Nanobody substitutions against uroporphyrin-III C-methyltransferase

The target was uroporphyrin-III C-methyltransferase, represented by a sequence that may cover only one domain: MIQVKRIYDSVTEDDGYRVLIDRLWPRGFSKEDAKVDLWMKEIAPSTELRKWFHHDPDKWMEFQQRYKDELVNKKELIDQLLKLEKEKKVITLLFSAKDREKNQAMVLIEVLRDKV

The binder was a nanobody (VHH) with this starting sequence: EVQLVESGGGLVQPGGSLRLSCAASGFTFGDYDMSWVRQAPGKGLEWVATIDDDGITTYYVDSVKGRFTISRDNAKKSLYLQMNSLRAEDTAVYYCARILGVLLFPPMSVIISHRGQGTLVTVSS

Structure prediction before any mutation:
Amino acid sequence: MIQVKRIYDSVTEDDGYRVLIDRLWPRGFSKEDAKVDLWMKEIAPSTELRKWFHHDPDKWMEFQQRYKDELVNKKELIDQLLKLEKEKKVITLLFSAKDREKNQAMVLIEVLRDKV
Amino acid sequence: EVQLVESGGGLVQPGGSLRLSCAASGFTFGDYDMSWVRQAPGKGLEWVATIDDDGITTYYVDSVKGRFTISRDNAKKSLYLQMNSLRAEDTAVYYCARILGVLLFPPMSVIISHRGQGTLVTVSS
């Protein structure tokens, strides 16, 4: 099972293995307090793509396609997440963005679910 | 093709120093966090140190803190490990590694995407 959660939400045992997918470390958390098991910053959108998008809702459709294109070249990271799901049973992808619907985690989980 | 080539290993006495180098090619070096890992004879891989892509933030395994310094030169596509006050337990093959992520559960470790062939460091009287 792969699920998404905002990192600022409460940590629960239902989270399972917690994977941070932001390029930058979230503000206001120490590494000890965040309860992140794996920080996979290399799977995050490129710095160029992140800065271009800047959470602009008008850019959401193009962001999705451009991030999917970047993920084509990140097969090792995708395979690692699928392997972790099999091993850990539950993986939570953590993101820091305020928009719970229009963020990179929603694109990544779609890609992971399509890989079976 | 990602290539990582380590050099600078050798035989050194306890208390001595060595500087390891790693030449990187086949990828945009400055975009990736890099690590040194080592393998002692008959043992598994041990994480030694990590440096962020900007070259500012560094992390070390407790056993090398204060003795080893990881650094990088993004213009030269090179990774370095300065090893001072070497001990017999530092004897290992040392690998330069490009990493996929950082395991934050203590002890801290890394997931490796690519590593070189290694360079042997022997610390012996």
């Amino acid at each position: 099972m792969i699920q998404v959660k905002r990192i600022y939400d409460s940590v629960t045992e239902d989270d399972g293995y917690r994977v941070l997918i932001d390029r930058l470390w979230p503000r206001g958390f120490s590494k000890e307090d965040a309860k992140v098991d794996l920080w996979m910053k290399e799977i995050a959108p490129s710095t160029e793509l992140r800065k271009w998008f800047h959470h602009d809702p008008d850019k959401w459709m193009e962001f999705q396609q451009r991030y999917k294109d970047e993920l084509v070249n990140k097969k090792e990271l995708i395979d690692q997440l699928l392997k972790l799901e099999k091993e850990k049973k539950v993986i939570t992808l953590l993101f820091s963005a305020k928009d719970r619907e229009k963020n990179q985690a929603m694109v990544l989980i779609e890609v992971l679910r399509d890989k079976v | 093709e990602v290539q990582l080539v380590e050099s600078g290993g050798g035989l050194v006495q306890p208390g001595g120093s060595l500087r390891l180098s790693c030449a990187a090619s086949g990828f945009t070096f400055g975009d990736y966090d890099m690590s040194w890992v080592r393998q002692a004879p008959g043992k598994g891989l041990e994480w030694v140190a990590t440096i962020d892509d900007d070259g500012i933030t560094t992390y070390y395994v407790d056993s090398v803190k204060g003795r080893f310094t990881i650094s990088r030169d993004n213009a030269k596509k090179s990774l370095y490990l300065q090893m001072n006050s070497l001990r017999a337990e530092d004897t290992a093959v040392y690998y330069c590694a490009r990493i996929l992520g950082v395991l934050l559960f203590p002890p801290m470790s890394v997931i490796i995407s690519h590593r070189g062939q290694g360079t042997l460091v022997t610390v012996s009287s």

The site on the target comprised Lys41, Glu42, Glu76, Leu77 and Gln80 in helices, Tyr17 in a strand, and Arg23, Trp25, Lys31, Val36, Asp37, Leu38, Trp39 and Met40 in loops. Residues are numbered sequentially along each chain, without an antibody numbering scheme.

All structures and outcomes described here are predictions from a structural model, unverified by measurement. Each design was made from, and compared with, the best sequence so far, called the parent. The first parent was the starting nanobody, which the model could not place reliably on the target.

Design 1. L100Y and L104E replaced two leucines in the binder's CDR3, neither of which had assignable contacts. The calculation disfavored the pair, and the parent was kept. The variant's position on the target was also uncertain, and the effect of the aromatic ring could not be separated from that of the negative charge.

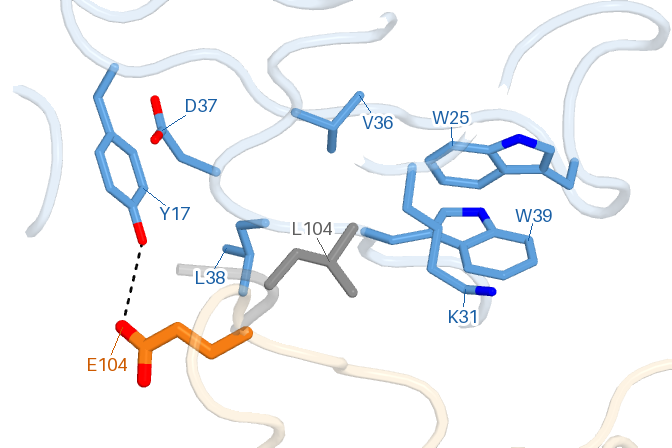
L104E is shown with the old side chain in gray, the new one in orange and target residues, including Trp25, Lys31, Asp37 and Trp39, in blue. Here and below, any dashes link polar atoms that lie close in one sampled model; the text counts only contacts that most of the models share.

Design 2. D53I exchanged an acid in CDR2 for a hydrophobic residue, while L104N put a polar amide in CDR3. What the original residues touched was unknown. This design was disfavored and set aside. No dependable complex emerged, and either substitution could have been responsible.

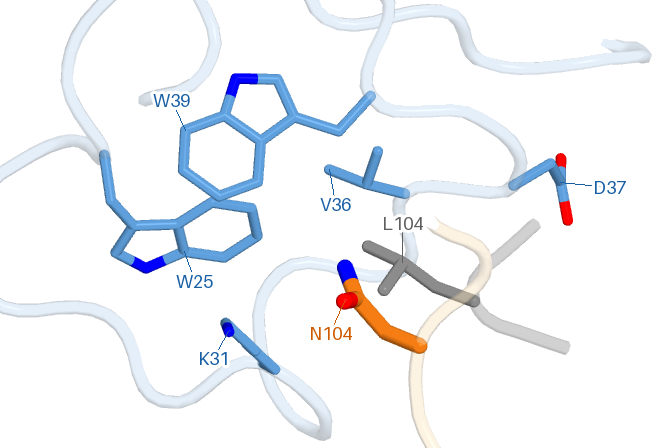
L104N is shown with target Trp25, Lys31, Val36, Asp37 and Trp39.

Design 3. L104E was made alone, at a leucine whose partners were undefined. The calculation again preferred the parent. There were no reliable contacts to inspect, but glutamate was unfavorable even without L100Y, which suggested that binder position 104 was poorly suited to an acidic side chain.

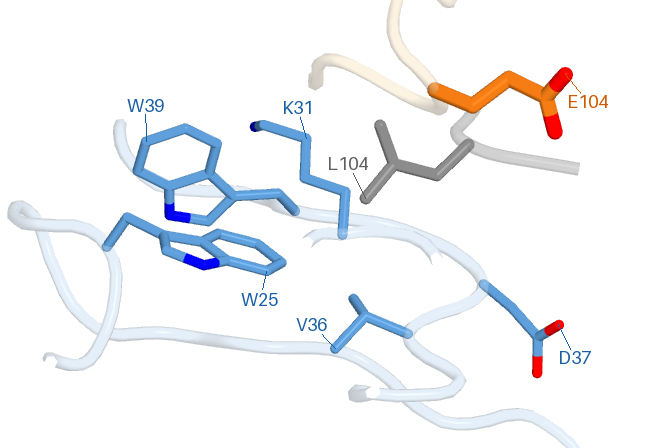
L104E appears alongside target Trp25, Lys31, Val36, Asp37 and Trp39.

Design 4. V102W put a large indole in place of a small CDR3 valine with no established contacts. The calculation was indifferent, so valine stayed. The nanobody still lacked a settled orientation, and the added bulk had brought no evident benefit.

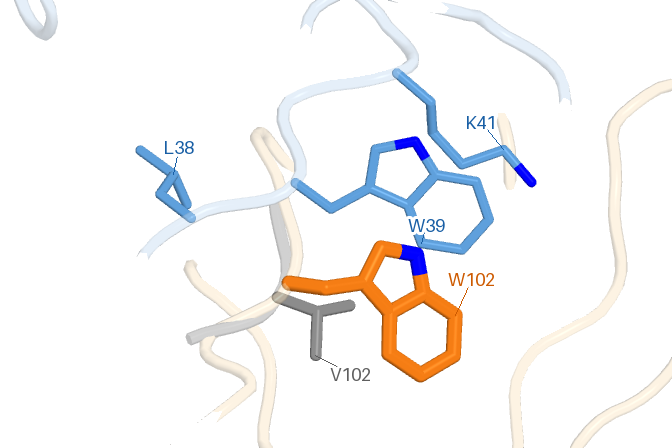
V102W is shown with target Leu38, Trp39 and Lys41.

Design 5. D33N in CDR1 and D52S in CDR2 neutralized two aspartates whose partners could not be identified. The combination was disfavored, and both acids were retained. One or both charges may have been useful, although no trustworthy structure was available to show how.

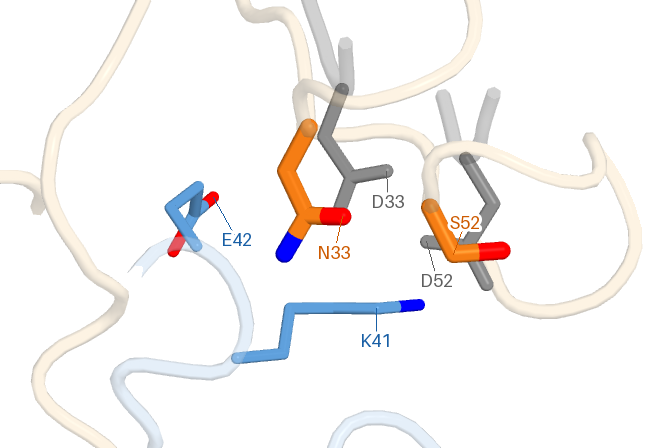
D33N and D52S are shown with target Lys41 and Glu42.

Design 6. H114N replaced a histidine near the end of CDR3, its contacts unresolved, with a smaller polar residue. It was neither favored nor disfavored and was not carried forward. The placement remained uncertain, and nothing suggested that the imidazole ring mattered in this parent.

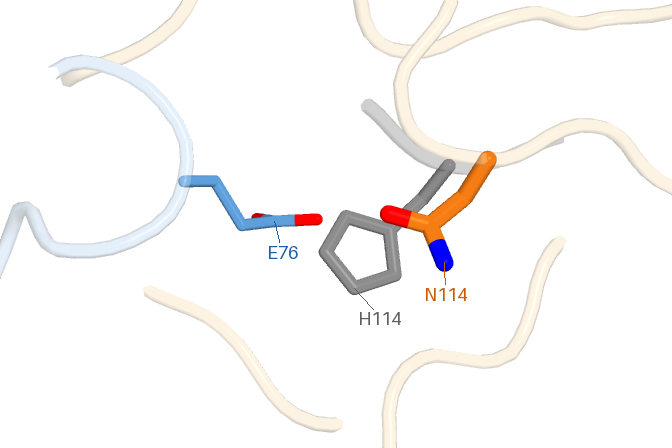
H114N is shown with target Glu76.

Design 7. G101L and I111Y enlarged two CDR3 residues that had no defined partners. The calculation disfavored them, leaving the parent unchanged. The complex was again unresolved. Losing glycine's flexibility or adding bulk at either position might have disturbed the loop, but these effects were not tested separately.

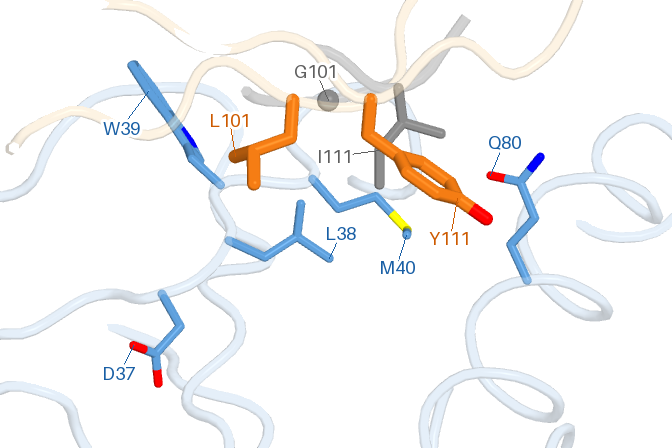
G101L and I111Y appear with target Asp37, Leu38, Trp39, Met40 and Gln80.

Design 8. L100H substituted a polar ring for a CDR3 leucine of unknown contacts. The variant was disfavored and dropped. It could not be positioned with confidence either. Together with the design containing L100Y, it hinted that binder position 100 suited an aliphatic side chain better than a ring.

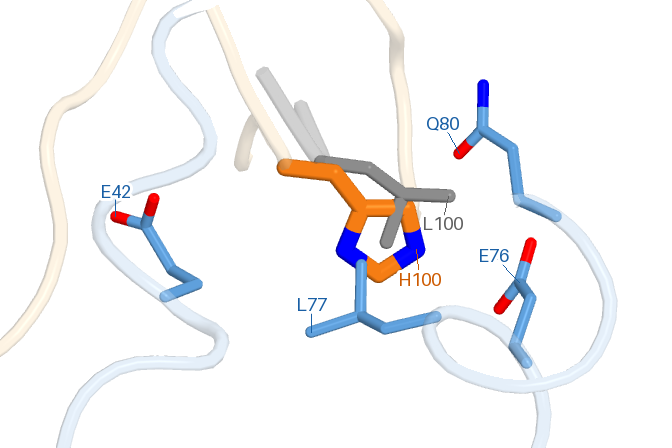
L100H is shown with target Glu42, Glu76, Leu77 and Gln80.

Design 9. V102L lengthened the CDR3 valine, whose contacts were undetermined, by one carbon. The calculation favored it, and it became the parent. The nanobody now had a well-defined placement, in which its Leu102 lay against target Trp39 and the two residues' backbones were hydrogen bonded. Since tryptophan had not helped here, a medium-sized aliphatic side chain probably offered the fit that let the loop settle.

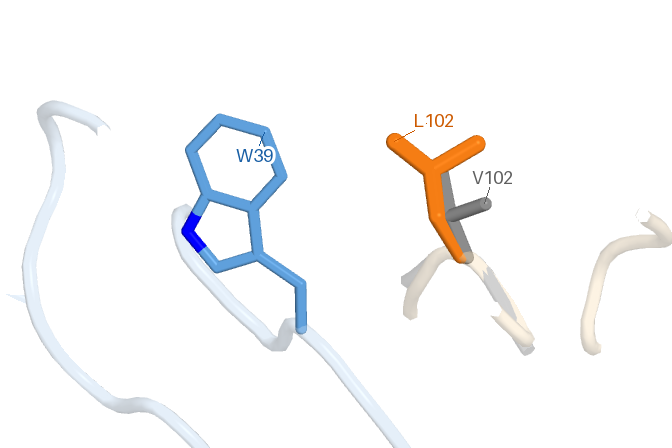
V102L is shown with target Trp39.

Design 10. L102I moved the branch point of the binder side chain that rested on target Trp39. The outcome was essentially unchanged, and leucine was kept. Ile102 preserved the backbone hydrogen bond but not the packing with Trp39, and binder Asp33 lost its contact with target Lys41. The backbone pairing therefore seemed more important than the exact side-chain fit.

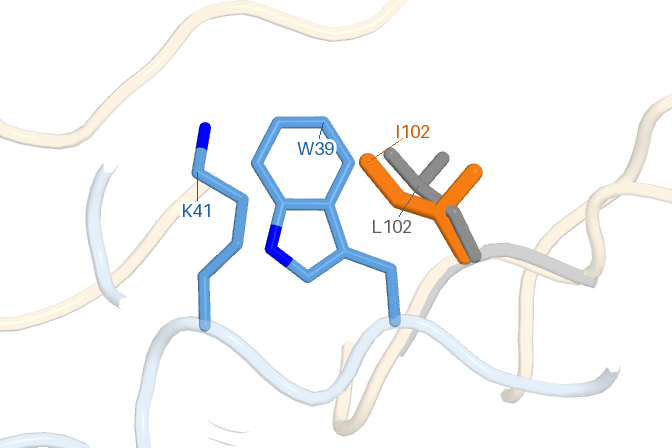
L102I appears with target Trp39 and Lys41.

Design 11. L103I altered a CDR3 leucine that only grazed target Tyr17, Asp37 and Leu38. This substitution was favored and carried forward. Ile103 made only glancing contact with Asp37 and Leu38 and none with Tyr17, so the contacts did not explain the gain. Its beta-branched side chain may have encouraged an extended backbone suited to pairing with the target.

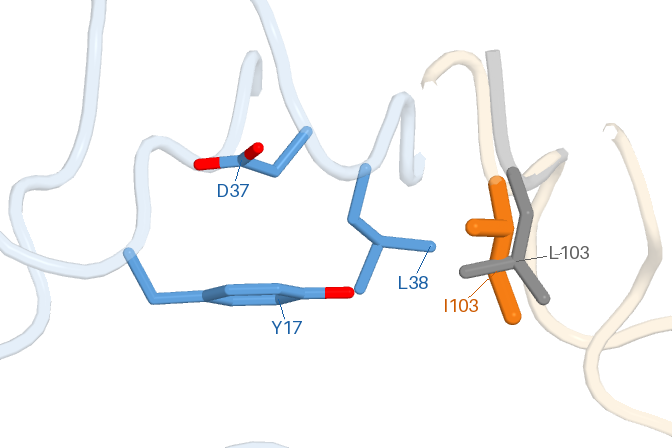
L103I is shown with target Tyr17, Asp37 and Leu38.

Design 12. L104F changed a binder leucine that nestled against target Trp25, Val36 and Trp39 and formed a backbone hydrogen bond with Asp37. The calculation strongly disfavored it, and the parent stood. Phe104 kept all these interactions and also reached target Lys31, so no lost contact accounted for the result. The larger, rigid ring may have fitted only at the cost of strain.

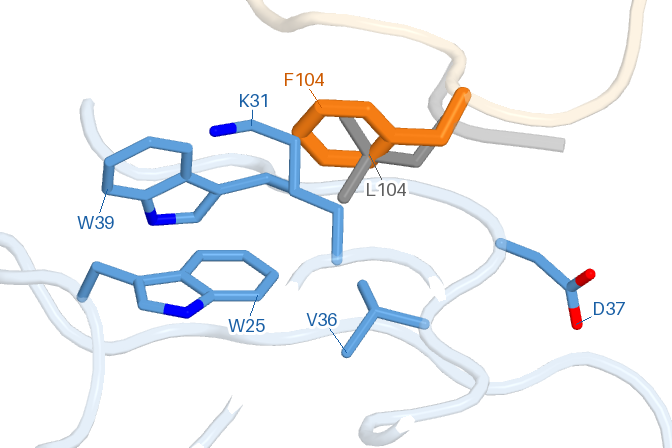
L104F is shown with target Trp25, Lys31, Val36, Asp37 and Trp39.

Design 13. L104I and F105N changed neighboring CDR3 residues, of which the leucine had touched target Trp25, Val36 and Trp39 and the phenylalanine had lain against Asp37. Favored by the calculation, this design became the parent. Ile104 retained the backbone bond to Asp37 and packed against Lys31, Val36 and Trp39, while Asn105 both touched Asp37 and hydrogen bonded to it. An amide plausibly suited that acidic residue better than a phenyl ring did, but neither substitution could be credited alone.

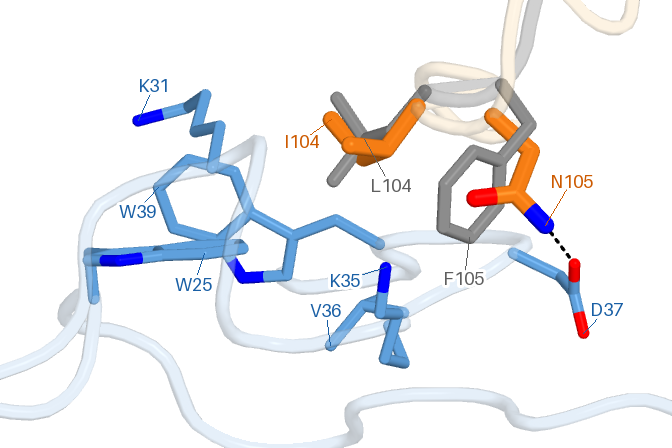
L104I and F105N appear with target Trp25, Lys31, Val36, Asp37 and Trp39.

Design 14. I104F replaced the binder isoleucine that sat against target Lys31, Val36 and Trp39. It was heavily disfavored, so isoleucine remained. Phe104 held those contacts and the backbone bond to Asp37, and it added Trp25, but a salt bridge between binder Asp52 and target Lys41 disappeared. Phenylalanine had now fared badly in two parents, suggesting that its bulk was hard to accommodate even though it touched more of the target.

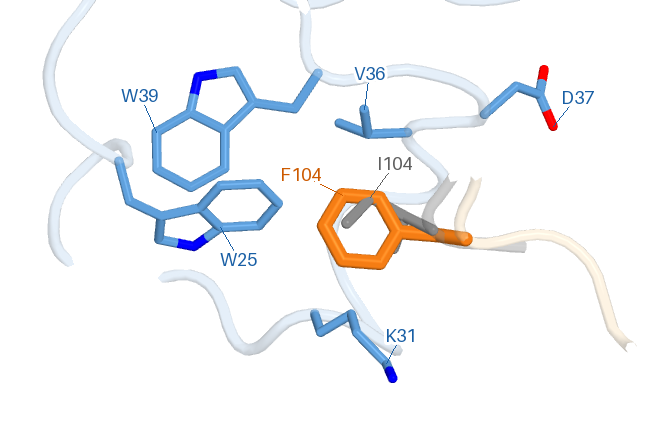
I104F is shown with target Trp25, Lys31, Val36, Asp37 and Trp39.

Design 15. L100F and I104Y introduced two aromatic rings into CDR3. Leu100 had packed against target Glu76, Leu77 and Gln80, and Ile104 against Lys31, Val36 and Trp39. The calculation disfavored the pair by a wide margin, and the parent was retained. The model could no longer place the nanobody reliably. Crowding by Tyr104 would be consistent with the phenylalanine results there, although Phe100 may also have contributed.

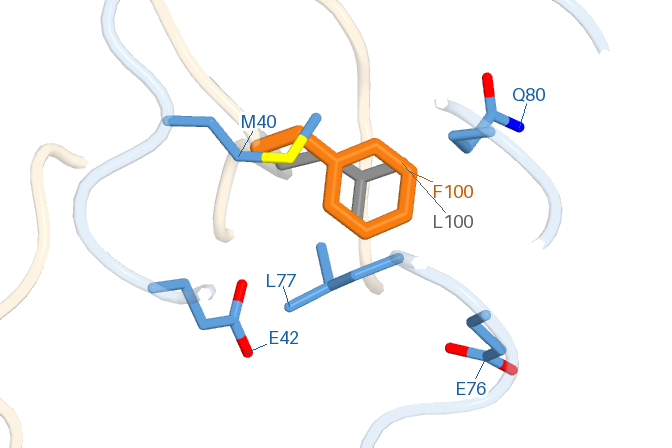
L100F is shown with target Met40, Glu42, Glu76, Leu77 and Gln80.

Design 16. N105S shortened the binder asparagine that touched and hydrogen bonded to target Asp37. The calculation favored the substitution, and it was kept. Ser105 still lay against Asp37, but the hydrogen bond now joined their backbones. The smaller polar side chain probably allowed the two main chains to pair more closely.

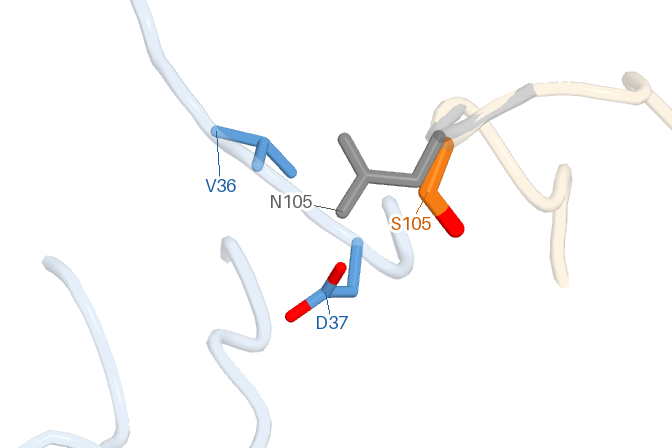
N105S is shown with target Val36 and Asp37.

Design 16 was the best of the series and was strongly favored over the start. It carried V102L, L103I, L104I and F105S, giving this sequence: EVQLVESGGGLVQPGGSLRLSCAASGFTFGDYDMSWVRQAPGKGLEWVATIDDDGITTYYVDSVKGRFTISRDNAKKSLYLQMNSLRAEDTAVYYCARILGLIISPPMSVIISHRGQGTLVTVSS

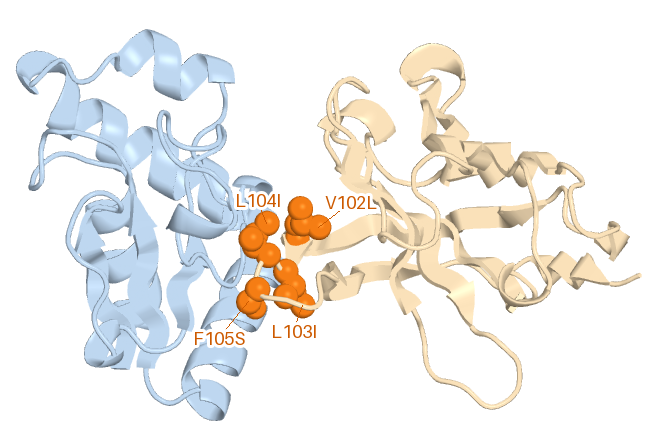
The final complex is shown with the target in pale blue, the binder in pale orange and the side chains that differ from the start as orange spheres.

Against this target, the predictions favored a CDR3 that paired its backbone with the loop containing Asp37 and Trp39. In the confidently modelled final complex, binder Leu102 made a backbone hydrogen bond with Trp39, and Ile104 and Ser105 did so with Asp37. The preferred binder side chains were leucine or isoleucine at 102, isoleucine at 103, a small polar residue at 105, and an aliphatic residue at 104, where isoleucine met target Trp25, Lys31, Val36 and Trp39. Further packing came from binder Leu100 against Glu76, Leu77 and Gln80, from Ile111 against Leu38 and Gln80, and from Tyr59 against Lys31.

Complementary charges completed the predicted interface, with binder Asp33, Asp53 and Arg98 forming salt bridges to target Lys41, Arg23 and Glu76, respectively. Both aspartates also lay near the like charge of target Glu42, and each was replaced only alongside another substitution, so the case for keeping them was tentative. The predictions argued against histidine at binder position 100, glutamate at 104 and, most strongly, an aromatic ring at 104.